Designing a minibinder for a heavy-metal-associated domain

Our target was a heavy-metal-associated domain-containing protein from Erysipelothrix, or possibly one domain of it. The site spanned a cysteine-bearing loop, parts of two helices and the stretch leading into the last strand.

Target sequence: MEKEFKVTGMTCGGCVRHVTHAVQDIVGVETVDVDLTSGIAKVKADASVTDAQIIAAINESGYSAQ

The starting binder, 82 residues long: GKKRRVLEALERELERAKGVIKSPSLRRMLRKFFEGVKEEEESEVEAFAINQADNLVERAKSNERSYRFMRRLRERIRRILQ

Co-folded model of the target and the binder:
């Protein structure tokens, strides 16, 4: 899959790193690029990774995703 | 430094949360906060910790016990970072 997720609640570089690490830890995720200014997380992952898994990881790291 | 003191406070609060916070998602978020602070450099820890503490308080608003816990946690962190 290649998808973009809108992430709210990030205010600093540490916030971006926190989201990046949370999504990278999902088995099957290849790359994650999180932009603080736009609030967009671009994710490449294999077909077994679902949108719900990515959203849950971001939410559990303290941010909101859709 | 501030990072060490924030980590010590979070470690103590994680232990206390076992008896107070029943929500698995809030407990996971608190643990991830602790892990995140471990990863941050000393110069970055203040902005990250403030952001995460505020987010925890907001997430906990629906349950009064959780809300009081997270507000107390946030106050402790803010005092360390002053």
């Amino acid at each position: 899959m290649e998808k973009e997720f809108k992430v709210t609640g990030m205010t600093c570089g540490g916030c971006v790193r926190h989201v990046t690490h949370a999504v990278q830890d999902i088995v099957g995720v290849e790359t994650v690029d999180v932009d603080l200014t736009s609030g967009i997380a671009k994710v490449k992952a294999d077909a077994s990774v679902t949108d719900a898994q990515i959203i849950a990881a971001i939410n559990e790291s303290g941010y909101s995703a859709q | 430094g501030k990072k060490r003191r924030v980590l010590e406070a979070l470690e103590r609060e994680l232990e206390r949360a076992k008896g107070v916070i029943k929500s698995p998602s809030l407990r996971r978020m608190l643990r991830k906060f602790f892990e995140g602070v471990k990863e941050e450099e000393e110069s970055e820890v203040e902005a990250f910790a403030i952001n995460q503490a505020d987010n925890l308080v907001e997430r906990a608003k629906s349950n009064e016990r959780s809300y009081r816990f997270m507000r107390r946690l946030r106050e402790r962190i803010r005092r360390i970072l002053q």

The structures and binding effects here were all predicted by computer, and none was measured in an experiment. Each mutant was made from the best binder so far, which I'll call the parent sequence.

Mutant 1. We began with F48→Y in binder helix 3, where phenylalanine lay against target G14, C15 and H18. Predicted binding was reduced. Tyrosine kept only H18 of these, and neighboring contacts shifted, so the added hydroxyl probably fitted this patch poorly.

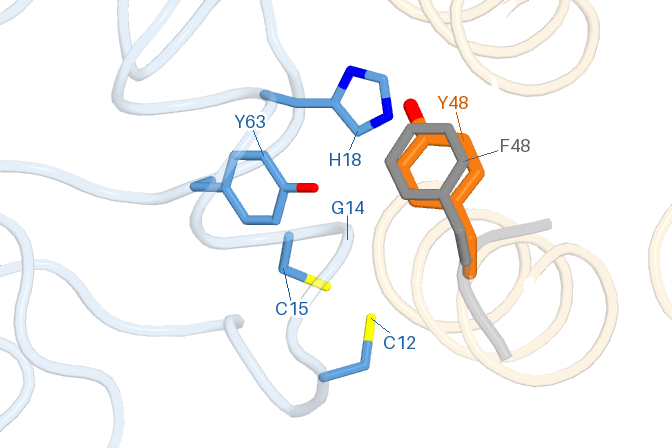
F48→Y, with the old side chain gray, the new one orange, and target residues including G14, C15 and H18 blue. These views use one predicted model apiece and draw its polar contacts as dashes; some don't hold up in repeat predictions, and the text doesn't count them.

Mutant 2. G36→L replaced a helix 2 glycine that just grazed target H18. This mutant's modelled binding was far weaker than the parent sequence's. It could not be placed reliably on the target, perhaps because leucine needed room that wasn't there.

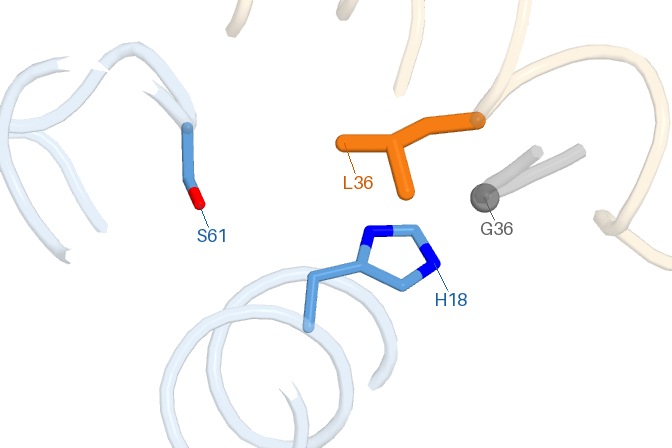
G36→L beside target H18 and S61.

Mutant 3. F33→Q changed another helix 2 residue that only brushed target H18. What it did, basically, was reduce predicted binding. Glutamine made no lasting target contact, and I suspect the ring had been supporting the binder's own fold.

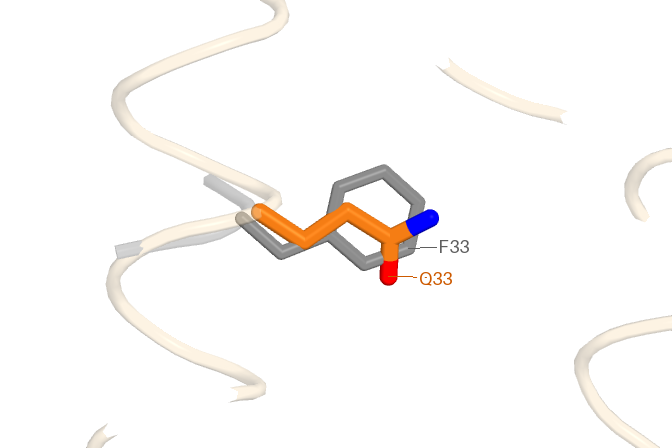
F33→Q, with no target residue near enough to draw.

Mutant 4. F33→L put leucine in place of that same ring at the fringe of target H18. The computed advantage went to the parent sequence, by a wide margin. No dependable binding arrangement emerged, suggesting that hydrophobicity alone could not replace phenylalanine's size and shape.

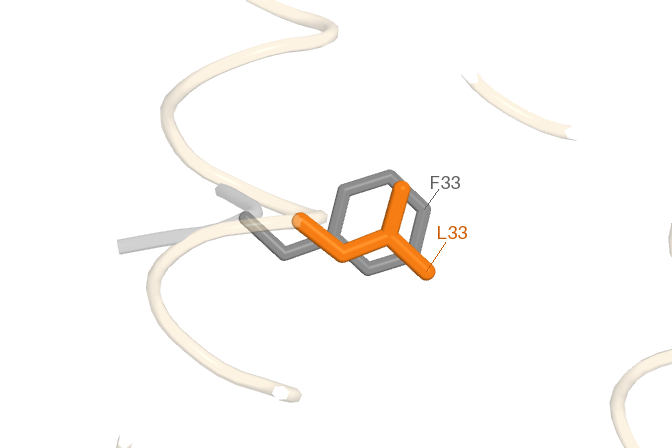
F33→L, with no target residue in drawing range.

Mutant 5. R59→K altered a helix 3 arginine that hydrogen-bonded to the backbone of target N59 and Y63. Predicted binding improved, and this became the parent sequence. Lysine kept the bond to target Y63, rested against G62 and hydrogen-bonded to S64, while binder N55 reached the backbone of target G9. The shorter side chain may have let the helix settle better.

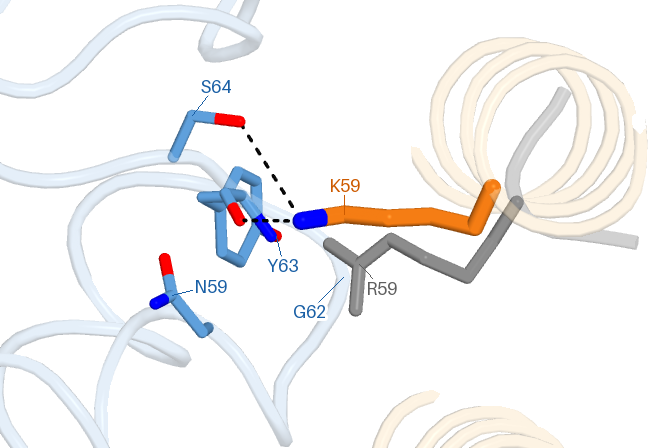
R59→K with target N59, G62, Y63 and S64.

Mutant 6. M29→R changed a helix 2 methionine that now leaned on target E60. Here, expected binding was much weaker than the parent sequence's. You might have pictured a salt bridge, but no reliable complex appeared. Possibly the position needed nonpolar packing.

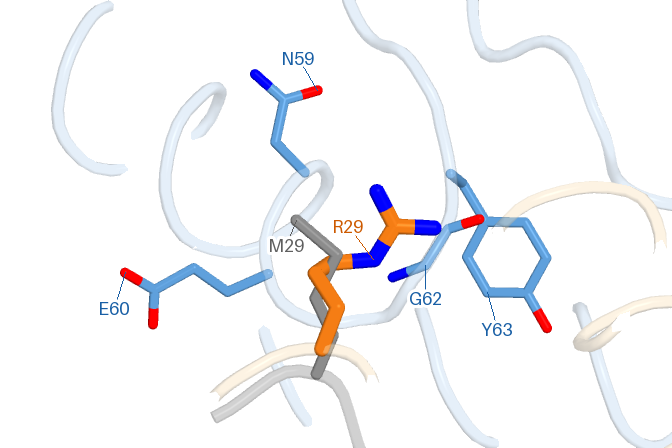
M29→R near target E60 and G62.

Mutant 7. Q52→I replaced a helix 3 glutamine that hydrogen-bonded to the target's S61 backbone and to Y63, which it also lay against. The predicted effect was a large loss of binding. Isoleucine still touched Y63 but made neither bond, which likely explained the drop.

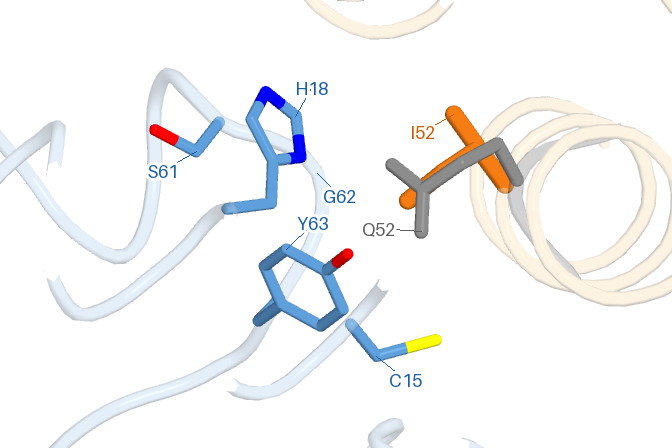
Q52→I with target S61, G62 and Y63.

Mutant 8. E44→M changed a helix 3 glutamate that formed a salt bridge with target R17. Head to head, the prediction favored the parent sequence. Methionine only skimmed target G13, G14 and R17, apparently a poor exchange for paired charges.

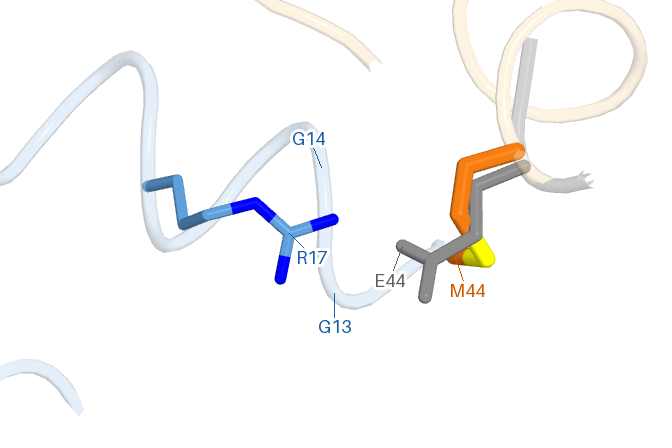
E44→M beside target G13, G14 and R17.

Mutant 9. N55→P replaced a helix 3 asparagine that hydrogen-bonded to the backbone of target G9 and G62. Computed binding fell sharply. The binder's placement became uncertain; proline cannot donate hydrogen bonds and probably distorted the helix too.

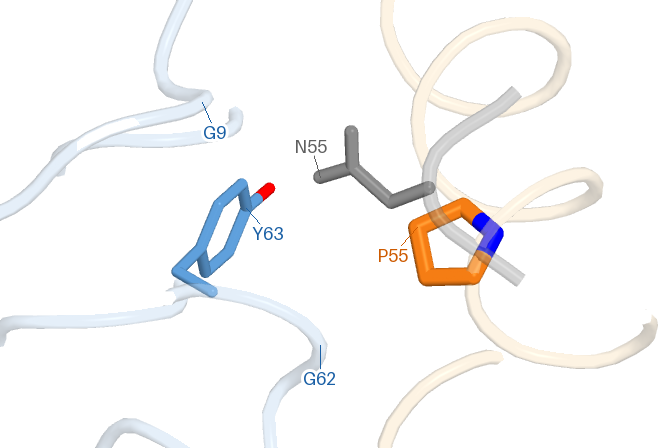
N55→P with target G9, G62 and Y63.

Mutant 10. G19→D took us to helix 1, where glycine had no persistent contact with the target. Predicted binding was on par with the parent sequence, which was retained. Aspartate made no regular contact either, presumably lying too far from the interface to matter.

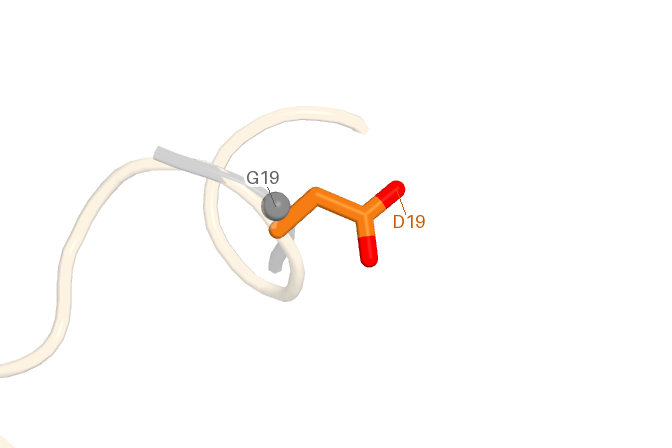
G19→D, with no target residue close enough to show.

Mutant 11. N51→S changed a helix 3 asparagine that hydrogen-bonded to target T11 and the G9 backbone, and nestled against T11 and C15. What this did was cut modelled binding substantially. Serine kept only the T11 bond and was probably too short to reach the rest.

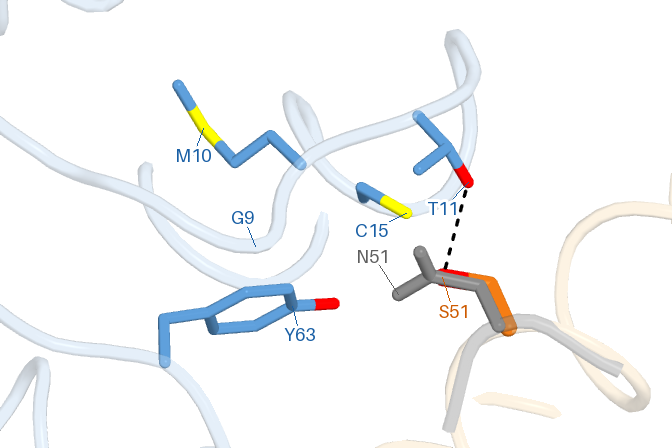
N51→S with target G9, T11 and C15.

Mutant 12. F48→Y came up again, now alongside binder K59, with phenylalanine touching target C12, G14, C15 and H18. The predicted advantage lay with the parent sequence. Tyrosine again held only H18, strengthening the inference that this patch preferred a ring without a hydroxyl.

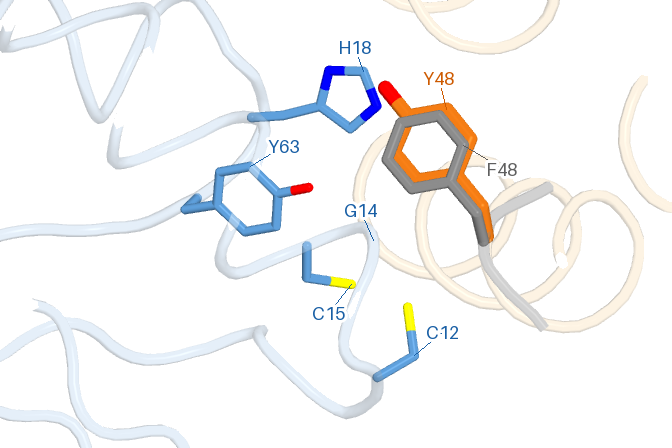
F48→Y with target C12, G14, C15 and H18.

Mutant 13. K59→V replaced the helix 3 lysine that engaged target G62, Y63 and S64. Expected binding was greatly reduced. No trustworthy complex was found. Valine, short and branched, probably could not reach those partners and suited the helix poorly.

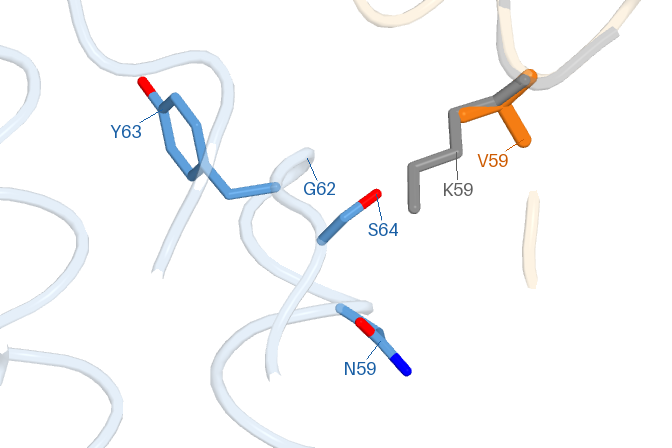
K59→V near target G62, Y63 and S64.

Mutant 14. K59→M put an uncharged chain of similar length where lysine met target G62, Y63 and S64. This mutant was predicted to bind more weakly than the parent sequence. Methionine lay against G62 and Y63 without hydrogen bonds, so length seemed to preserve packing while lysine's amino group added something more.

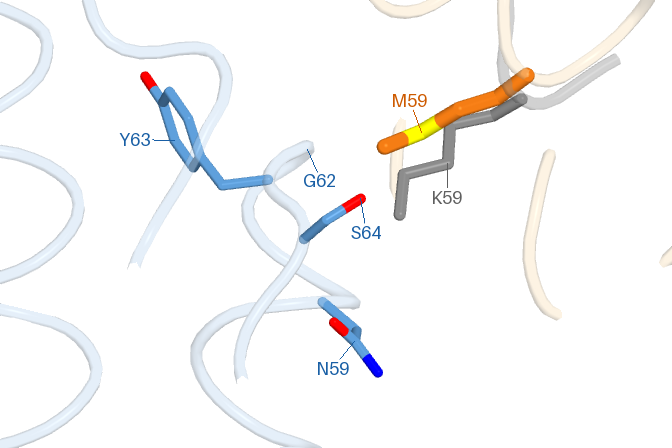
K59→M near target G62, Y63 and S64.

Mutant 15. K32→Y changed a helix 2 lysine resting on target E60. The mutation lowered computed binding a great deal. Tyrosine still rested on E60, so the contacts did not explain this, although losing a positive charge near glutamate may have contributed.

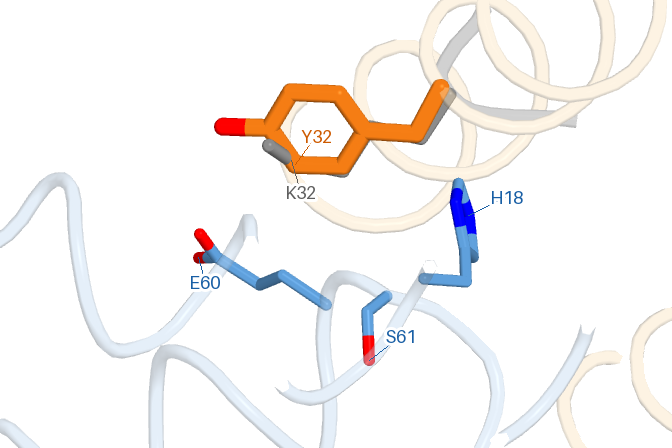
K32→Y with target H18, E60 and S61.

Mutant 16. N51→L returned to the helix 3 asparagine that engaged target G9, T11 and C15. In the prediction, the parent sequence came out far ahead. The mutant had no well-defined place on the target. Taken with serine, this suggested that the position needed both reach and hydrogen bonding.

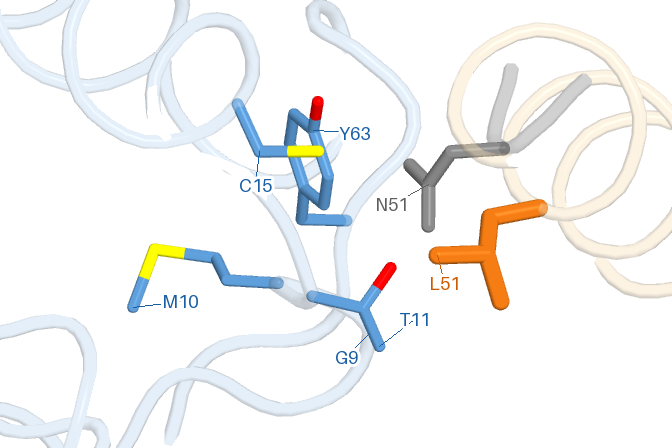
N51→L with target G9, T11 and C15.

Mutant 17. E39→S replaced a helix 2 glutamate that hydrogen-bonded to target H21. Predicted binding was essentially unchanged, and the parent sequence stayed. Serine had no consistent target contact, so that bond had apparently been worth little.

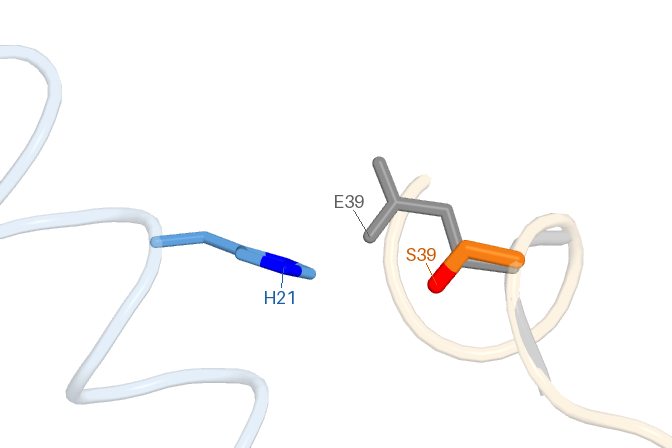
E39→S beside target H21.

Mutant 18. E40→Q changed a glutamate in the loop after helix 2, which formed a salt bridge with target R17. Modelled binding was stronger than the parent sequence's, and the mutation was carried forward. Glutamine hydrogen-bonded to R17 instead. That alone did not explain the gain, but with binder E44 already paired to R17, another negative charge may have been a burden.

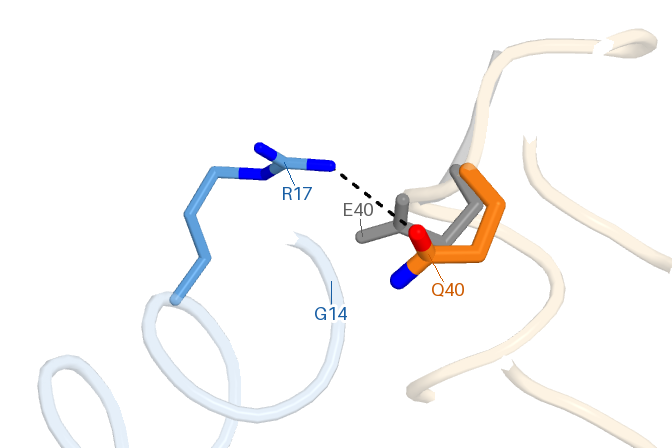
E40→Q with target G14 and R17.

Mutant 19. E39→I revisited the helix 2 glutamate bonded to target H21. What it did was boost predicted binding, and it too was kept. Isoleucine lay against target R17 and H21, and binder Q40 gained a hydrogen bond to the target's G14 backbone, although binder F48 lost touch with target C12. Since serine had made little difference, added packing seemed a likelier cause than removal of the charge.

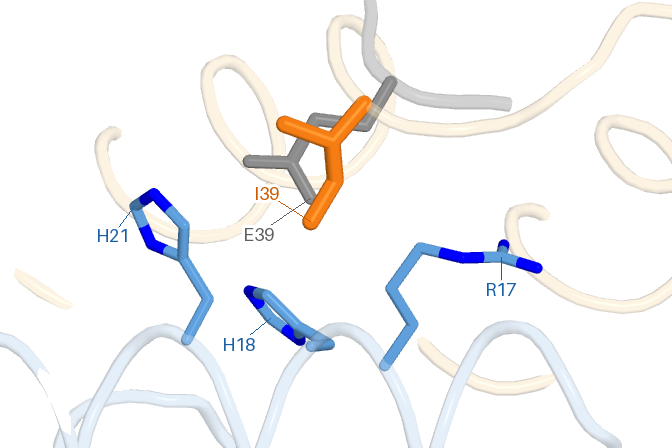
E39→I with target R17, H18 and H21.

The best design overall was therefore E39→I/E40→Q/R59→K. It was predicted to bind far better than the starting binder, with a confidently modelled interface.

Its sequence: GKKRRVLEALERELERAKGVIKSPSLRRMLRKFFEGVKIQEESEVEAFAINQADNLVEKAKSNERSYRFMRRLRERIRRILQ

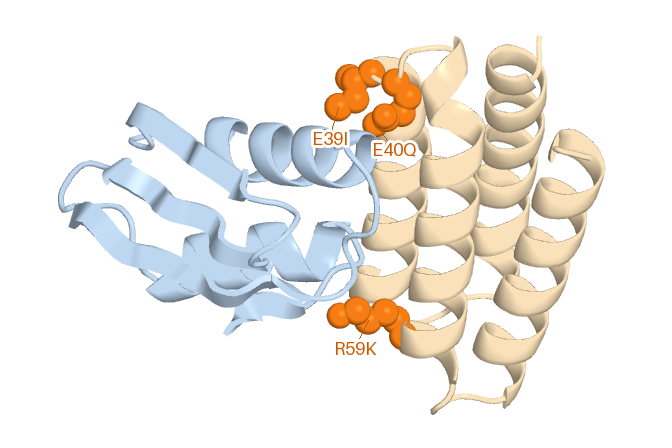
The whole final complex, with the target pale blue, the binder pale orange and the side chains of E39→I/E40→Q/R59→K as orange spheres.

So what did this target want from a binder? The predictions favored polar side chains along helix 3 that could reach the target's loops: binder N51 for target G9 and T11, binder Q52 for target S61 and Y63, and binder N55 for target G9 and G62. At binder position 59, facing target G62 through S64, lysine did best of the residues tried. Binder F48 supplied a plain aromatic ring against target G14, C15 and H18. Around target R17, the favored binder combination was an acid at 44, a neutral amide at 40 and a hydrophobic side chain at 39 that also met target H21.

The predictions also favored keeping binder M29, K32, F33 and G36 in helix 2, even where contact was slight. They argued against bulk at 36, a hydroxyl on the ring at 48, a shorter side chain at 51, proline at 55, and nonpolar replacements at 44, 51, 52 or 59.